A nanobody against a putative Cellvibrionaceae glycoside hydrolase

The site on this target, a putative glycoside hydrolase from Cellvibrionaceae, is chemically mixed. Aromatic rings lie among small hydroxyl groups and charges of both signs, spread over strands, loops and a little helix. A binder has to cover this surface while compensating any polar group that it cuts off from water.

Target sequence: MKKSAFCHTRALIFCMVWAASASFAQSDEELNPNIFYLDQGHGVVPWELSLQFGQVLLENKTGATVKNSLVAKPAKRDKDGDAVRLTWNKKKVLNEWGDQNEAVSTLSLINKEGFIDLAEIRDQAALVIDLKVLERPNDHVTISLESNWDWKSRASIPLKNVLRKLPKKEWVSLPLPLQCFKGGDIDFTKLTSMMLLHTDGNLELEISGARLAAFPPEQVTCN

Starting nanobody: DVQLQESGGGLVQAGGSLRLSCAASGSTDFILVMGWWRQAPGKEREFVARILDPNHIKLADSVKGRFTISIDSAENTLALQMNRLKPEDTAVYYCFARNRGSYWGQGTQVTVSS

Predicted structure:
Amino acid sequence: MKKSAFCHTRALIFCMVWAASASFAQSDEELNPNIFYLDQGHGVVPWELSLQFGQVLLENKTGATVKNSLVAKPAKRDKDGDAVRLTWNKKKVLNEWGDQNEAVSTLSLINKEGFIDLAEIRDQAALVIDLKVLERPNDHVTISLESNWDWKSRASIPLKNVLRKLPKKEWVSLPLPLQCFKGGDIDFTKLTSMMLLHTDGNLELEISGARLAAFPPEQVTCN
Amino acid sequence: DVQLQESGGGLVQAGGSLRLSCAASGSTDFILVMGWWRQAPGKEREFVARILDPNHIKLADSVKGRFTISIDSAENTLALQMNRLKPEDTAVYYCFARNRGSYWGQGTQVTVSS
Repeated sequence: MKKSAFCHTRALIFCMVWAASASFAQSDEELNPNIFYLDQGHGVVPWELSLQFGQVLLENKTGATVKNSLVAKPAKRDKDGDAVRLTWNKKKVLNEWGDQNEAVSTLSLINKEGFIDLAEIRDQAALVIDLKVLERPNDHVTISLESNWDWKSRASIPLKNVLRKLPKKEWVSLPLPLQCFKGGDIDFTKLTSMMLLHTDGNLELEISGARLAAFPPEQVTCN
Repeated sequence: DVQLQESGGGLVQAGGSLRLSCAASGSTDFILVMGWWRQAPGKEREFVARILDPNHIKLADSVKGRFTISIDSAENTLALQMNRLKPEDTAVYYCFARNRGSYWGQGTQVTVSS
């Protein structure tokens, strides 16, 4: 049997697998933004990943607050650049007189074009964050939702103890039941941010994904 | 553009209390944070407090345990509750808000007498 003749046949099989992979890749790029908010370290349009509530847009997953209290760099989960490494440094948060920019060290995932309605499934769903803890937090950490682009609406889950219990340097999918977000005047019919992650302390994370998933109400433990 | 209006300042004896309020109007979309700064005569302006949400409040060390910052949902305002006031707390208190830029109120005078 001639090697070159069967190489042609095997090349055709490889091409068909390649074509199927290309078709699948096109389908995956059209994720539903009502369910997927962050994928492979970038916002699923119209969701935008930024620092300081959209004040610092990330370029190639890179950016920093003015005094570098929060710095973003590309990272790897499975492929180069499919995650974002985030480093909070508390020594750069403290203000001298007149230096207000370091007071806000927030990773932000915001929809500036519209809102989503999750009210009917609030008790049956969780926000799932794919993350890896590199350095554990030493101060309060909050993750918040926001409605109507209204800062007074923000409802939060405290994350310090949760993050400190996670294995270091291992990717985990962290479920945050929607009913556990408390405080503020949050309106689940008009959600405009699905992740506002803040600390004034030290923390180092890598983040690759944020999505909605079903979560049984009987498994919910808040705090 | 954001307009901020403070109220609640005044004269109080040492050990007393005051509650400051701040109302925001105008283009209030995408406000990052709100808070309070103060400036005493002959001194540089200094940070007092800020709030992102109930679980992320920052206070200056000089006011921890005495001042509380909060959102007053009934009045739709930012509040600063100041207890056990000292003469050193005498200053003009400014509300601030931050989005793309920084916005300041006109200030309200707080005077703490011996």

Every structure and outcome here is computed, and none is measured. Residues are numbered sequentially along each chain, without an antibody numbering scheme.

In the starting model, the binder's CDR1 lies against target Phe53, Val104, Trp149 and Trp151, while CDR2 meets the target strands bearing Thr142, Ser144, Ser156 and His198. Each trial modifies the running best and is compared with it.

Trial 1. Arg50 to Ile and Asn55 to Leu in CDR2, with Arg98 to Ile in CDR3, are predicted to weaken binding greatly. Arg50 originally forms a salt bridge with target Asp200 and a hydrogen bond with His198, whereas the other two residues only graze the target. Losing those Arg50 interactions is a plausible cause, but the variant cannot be placed reliably and no substitution is isolated. The starting design is kept.

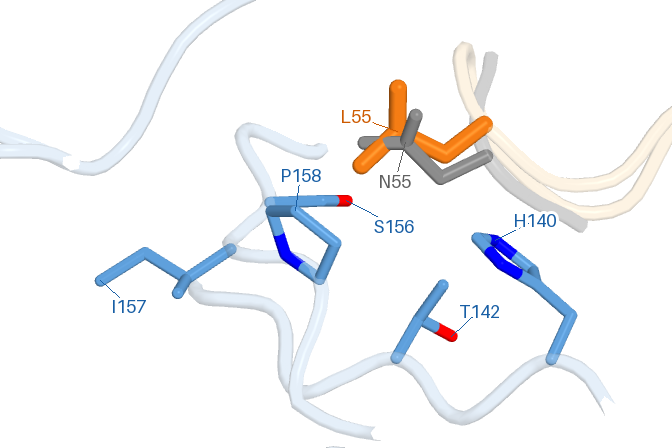
Binder Asn55 to Leu, with the old side chain gray, the new one orange, and target residues including His140, Thr142 and Ser156 blue. Dashes in these pictures mark polar contacts in a single prediction; the text counts only contacts that most of the models share.

Trial 2. Ile31 to Leu in CDR1 leaves predicted affinity about the same. Either isomer rests against target Trp151 and keeps the backbone hydrogen bond to Arg154, suggesting that the branch point matters little. New contacts from binder Phe47 and Lys58 to target Asn101 bring no evident benefit, and Ile31 stays.

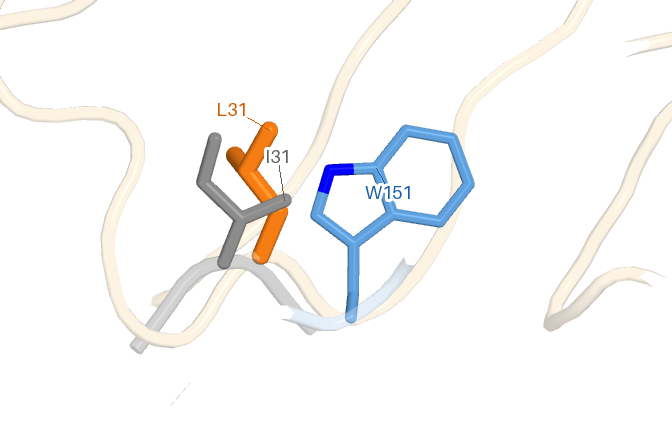
Binder Ile31 to Leu beside target Trp151.

Trial 3. His56 to Phe in CDR2 comes out ahead in the prediction. Histidine lies against target His140, Thr142 and His198 and hydrogen-bonds to Thr142. Phenylalanine gives up that bond, keeps those neighbours and also reaches Thr199 and Asp200. A nonpolar side chain may suit the target's histidine rings and threonine methyl better than a polar one. This variant becomes the running best.

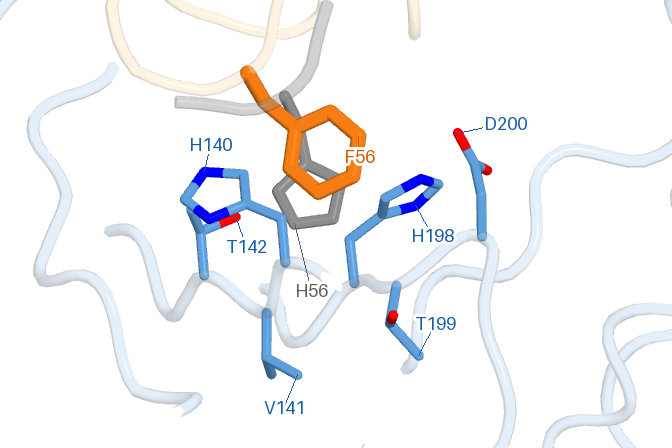
Binder His56 to Phe among target His140, Thr142, His198, Thr199 and Asp200.

Trial 4. With Asn55 to Glu in CDR2, predicted affinity is lower. In the running best, Asn55 hydrogen-bonds to target Ser156 and the backbone of Lys182. Glutamate retains the bond from its own backbone to target His140 but merely leans on Ser156. The likely cost is bringing a charge into the interface without a bonding partner, and the substitution is dropped.

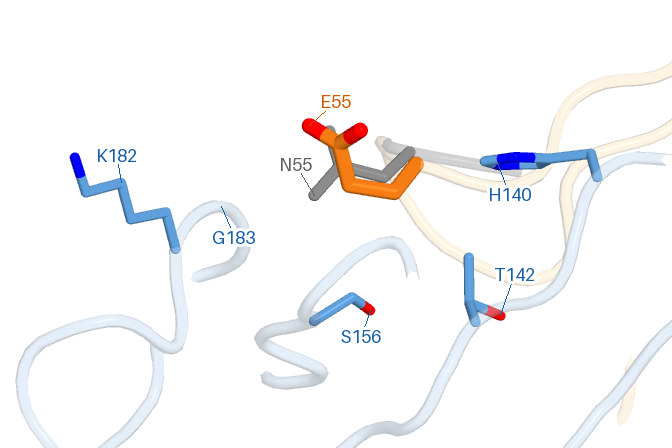
Binder Asn55 to Glu near target His140, Ser156 and Lys182.

Trial 5. The predicted effect of Phe56 to Ile in CDR2 is roughly neutral. Isoleucine still covers target Thr142 and His198 but no longer reaches His140, Thr199 or Asp200. Elsewhere, binder Asp53 gains a salt bridge to target Arg154, while CDR1 loses contacts, including the Ile31 backbone bond to that arginine. Nonpolar cover of Thr142 and His198 may be sufficient, although these shifts could also offset one another. Phe56 is retained.

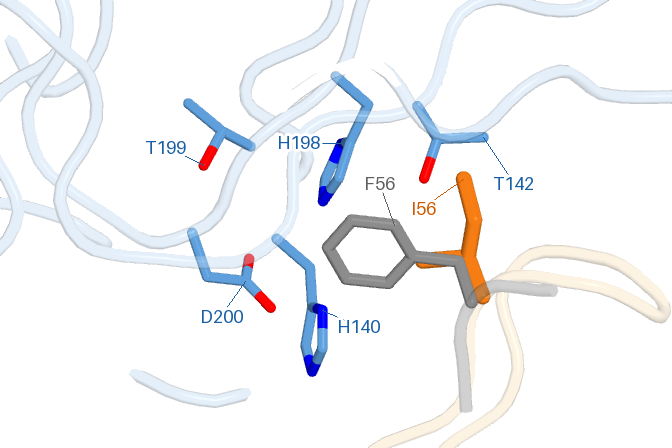
Binder Phe56 to Ile with target His140, Thr142, His198 and Asp200.

Trial 6. Thr28 to Asp and Asp29 to Ser in CDR1, together with Asp53 to Asn in CDR2, are predicted to diminish binding. Position 28 loses its faint contact with target Trp149 and Trp151, and Ser29 only brushes Trp149, against which Asp29 rests. Asn53 keeps the hydrogen bonds to target Ser144 and Ser156, and binder Arg100 gains contact with target Gln55. This points tentatively to poorer cover of the tryptophans. None of the three is carried forward.

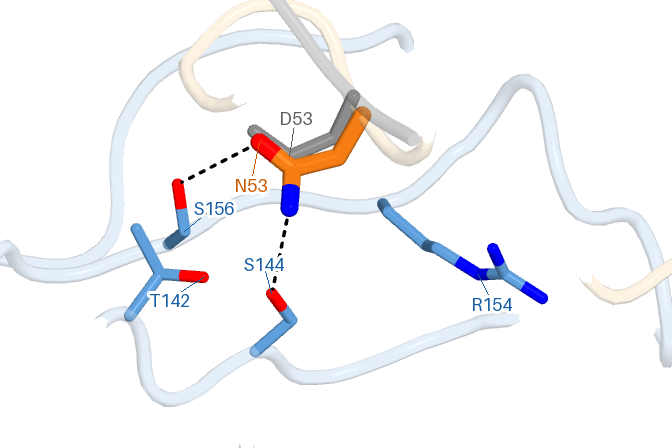
Binder Asp53 to Asn with target Thr142, Ser144, Arg154 and Ser156.

Trial 7. Phe30 to Tyr in CDR1 is predicted to strengthen binding. The ring stays against target Lys112 and Trp149 but loses contact with Ile110 and a backbone hydrogen bond to Trp149, while binder Arg100 meets target Gln55. A hydroxyl could suit a partly exposed ring, but the contacts do not explain the gain. Tyr30 joins the running best.

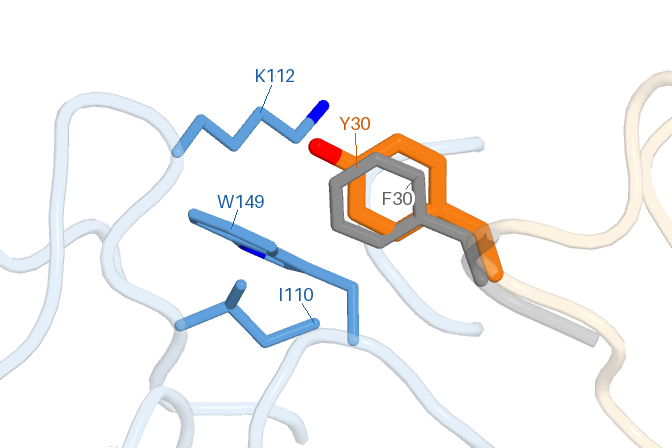
Binder Phe30 to Tyr beside target Ile110, Lys112 and Trp149.

Trial 8. Pro54 to Asp in CDR2 comes out behind in the prediction. Both residues touch target Gly183, and aspartate adds a hydrogen bond to the Gly184 backbone, as binder Tyr30 does to target Trp149. The contacts therefore do not account for the loss. Proline may hold the loop in a useful shape, or the carboxylate may be costly to strip of water. Pro54 stays.

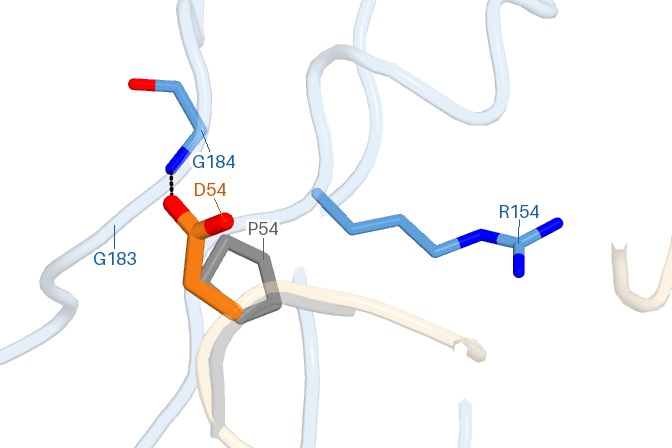
Binder Pro54 to Asp near target Arg154, Gly183 and Gly184.

Trial 9. For Asp53 to Glu, Pro54 to Ile and Phe56 to Thr, all in CDR2, the predicted effect is strongly negative. The model finds no dependable arrangement of the complex, so the new contacts are unknown. Glutamate may be too long for the bonds to target Ser144 and Ser156, isoleucine removes the proline's constraint, and threonine offers target His198 less nonpolar surface. Any of these could contribute, and the running best is unchanged.

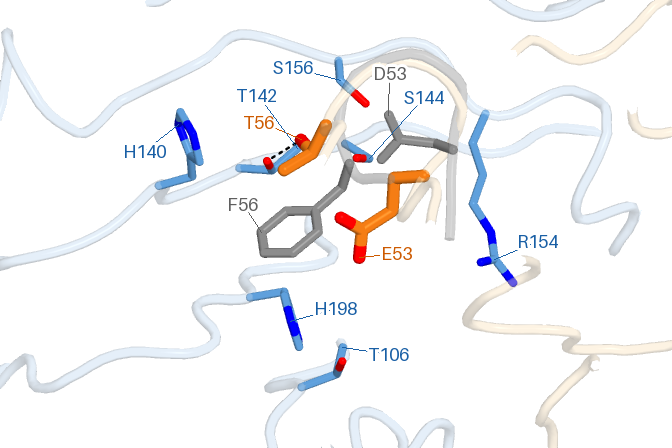
Binder Asp53 to Glu and Phe56 to Thr with target Thr142, Ser144, Ser156 and His198.

Trial 10. After Asp53 to Asn and Asn55 to Met in CDR2, plus Arg98 to Tyr in CDR3, predicted affinity is higher. Asn53 hydrogen-bonds to target Thr142 as well as Ser144 and Ser156. Met55 exchanges side-chain hydrogen bonds for close contact with target Ser156, Pro158 and Lys182, a surface that a flexible, uncharged chain may fit well. Tyr98 replaces a salt bridge to target Glu96 with a hydrogen bond to Gln52 and contact with Asn101 and Glu102. All three are carried forward, but none can be credited alone; Asn53 also appears in the unfavorable combination of trial 6.

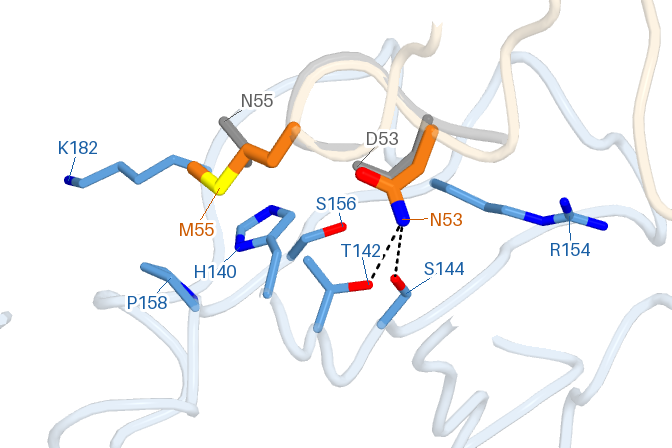
Binder Asn55 to Met and Asp53 to Asn with target Thr142, Ser144, Ser156, Pro158 and Lys182.

Trial 11. Leu52 to Gln in CDR2 is predicted to diminish binding sharply. Glutamine still meets target His198, but the backbone hydrogen bond to Arg154 disappears. Binder Val33 also shifts from target Val104 to Ala103, and binder Tyr98 loses its hold on target Gln52. A polar amide seems ill suited to this spot and may unsettle the neighbouring loops. The substitution is discarded.

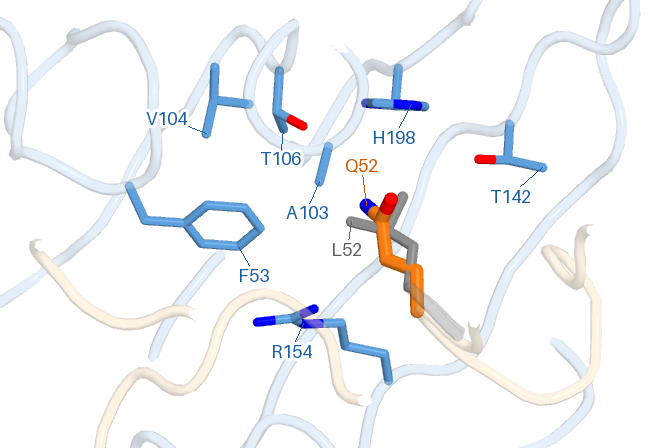
Binder Leu52 to Gln among target Ala103, Val104, Arg154 and His198.

Trial 12. Met34 to Ile in CDR1, combined with Leu52 to Lys and Asn53 to Trp in CDR2, comes out far behind in the prediction. No trustworthy placement emerges, so explanations rest on the old contacts. Lysine puts a charge where leucine meets target His198, tryptophan is probably too bulky for the hydroxyl cluster around target Ser144, and isoleucine may alter the fit against target Trp151. The running best stands.

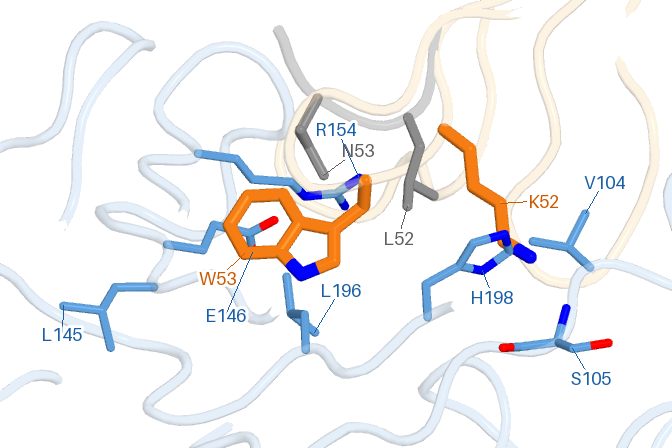
Binder Asn53 to Trp and Leu52 to Lys, laid onto the earlier design's pose, near target Val104, Arg154 and His198.

Trial 13. With Met55 to Pro in CDR2, predicted affinity is much lower. Proline loses the backbone hydrogen bond to target His140 and the contacts with Ser156 and Pro158, only skimming Lys182 and Gly183. Binder Asn53, Pro54 and Phe56 each lose an interaction too. Proline lacks a backbone NH and restricts the chain, so a second one beside Pro54 probably distorts the loop. Met55 remains.

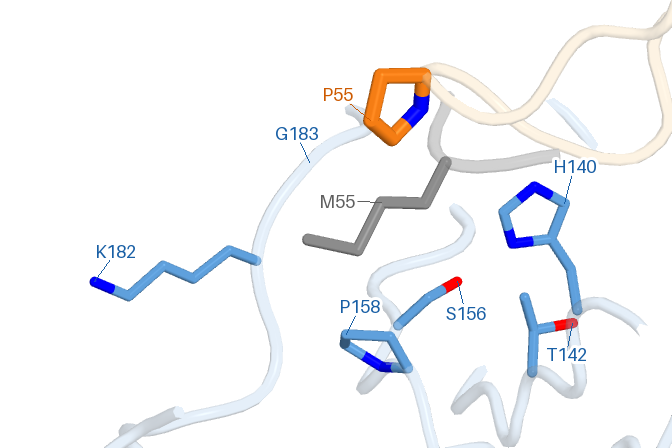
Binder Met55 to Pro with target His140, Ser156, Pro158 and Lys182.

Trial 14. Ser102 to Thr in CDR3 makes no appreciable difference to predicted binding. Serine makes only glancing contact with target Asn101 and Glu102, whereas threonine hydrogen-bonds to Asn101. Such a peripheral bond may simply replace one with water. Ser102 is kept.

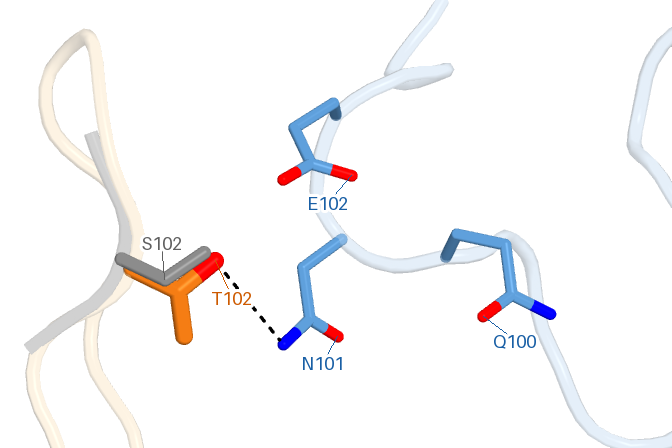
Binder Ser102 to Thr near target Gln100, Asn101 and Glu102.

Trial 15. Leu32 to Met in CDR1, Leu52 to Ile in CDR2 and Phe96 to Gly in CDR3 are together predicted to boost binding. Met32 keeps contact with target Gln52, Phe53 and Val104 and trades Thr106 for Gln55, which binder Arg100 now also touches. Ile52 still lies against target His198, and both positions preserve their backbone bonds to Arg154. Gly96 gives up contact with target Asn101, and binder Tyr30 and Tyr98 lose some interactions. A better nonpolar fit is possible, but the contacts do not single out a cause. All three substitutions are adopted.

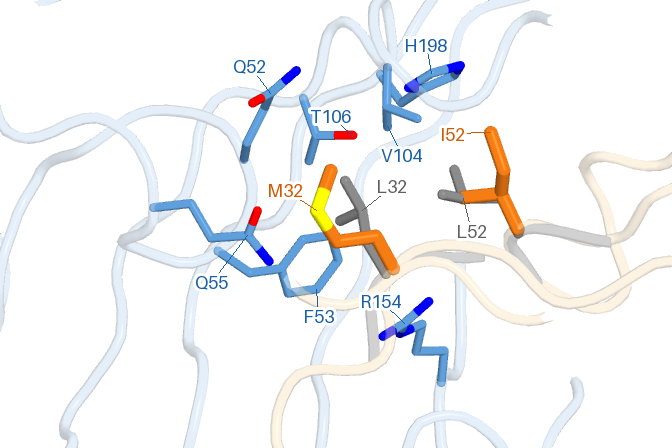
Binder Leu32 to Met and Leu52 to Ile with target Gln52, Phe53, Gln55, Val104, Arg154 and His198.

The design from trial 15 is the overall best. Its interface is modelled with confidence, and its predicted affinity is much higher than that of the start. It carries Phe30 to Tyr, Leu32 to Met, Leu52 to Ile, Asp53 to Asn, Asn55 to Met, His56 to Phe, Phe96 to Gly and Arg98 to Tyr.

Final nanobody: DVQLQESGGGLVQAGGSLRLSCAASGSTDYIMVMGWWRQAPGKEREFVARIINPMFIKLADSVKGRFTISIDSAENTLALQMNRLKPEDTAVYYCGAYNRGSYWGQGTQVTVSS

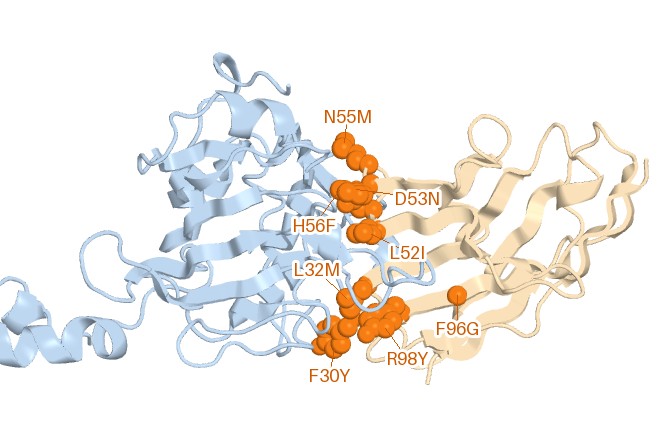
The whole final complex, with the target pale blue, the binder pale orange and side chains that differ from the start as orange spheres.

The predictions favor an interface carried mainly by CDR1 and CDR2. In CDR1, they favor tyrosine at 30 against target Lys112 and Trp149, and nonpolar side chains at 31 to 34 over target Trp151, Phe53 and Val104. Binder framework residues Ile71 and Leu78 add cover for Trp151, while the backbone at binder positions 31, 32 and 52 hydrogen-bonds to target Arg154.

In CDR2, the favored pattern is leucine or isoleucine at 52, a short hydrogen-bonding side chain at 53 for the target's hydroxyls, proline at 54, and phenylalanine or isoleucine at 56 over target Thr142 and His198. Binder Met32, Met55, Gly96 and Tyr98 are supported only in combinations, as is keeping Arg50 opposite target Asp200. The predictions disfavor glutamine at binder position 52, acidic residues at 54 or 55, and proline at 55; less certainly, they also disfavor a charge at 52 or extra bulk at 53. An added hydrogen bond does not by itself raise predicted affinity at this site.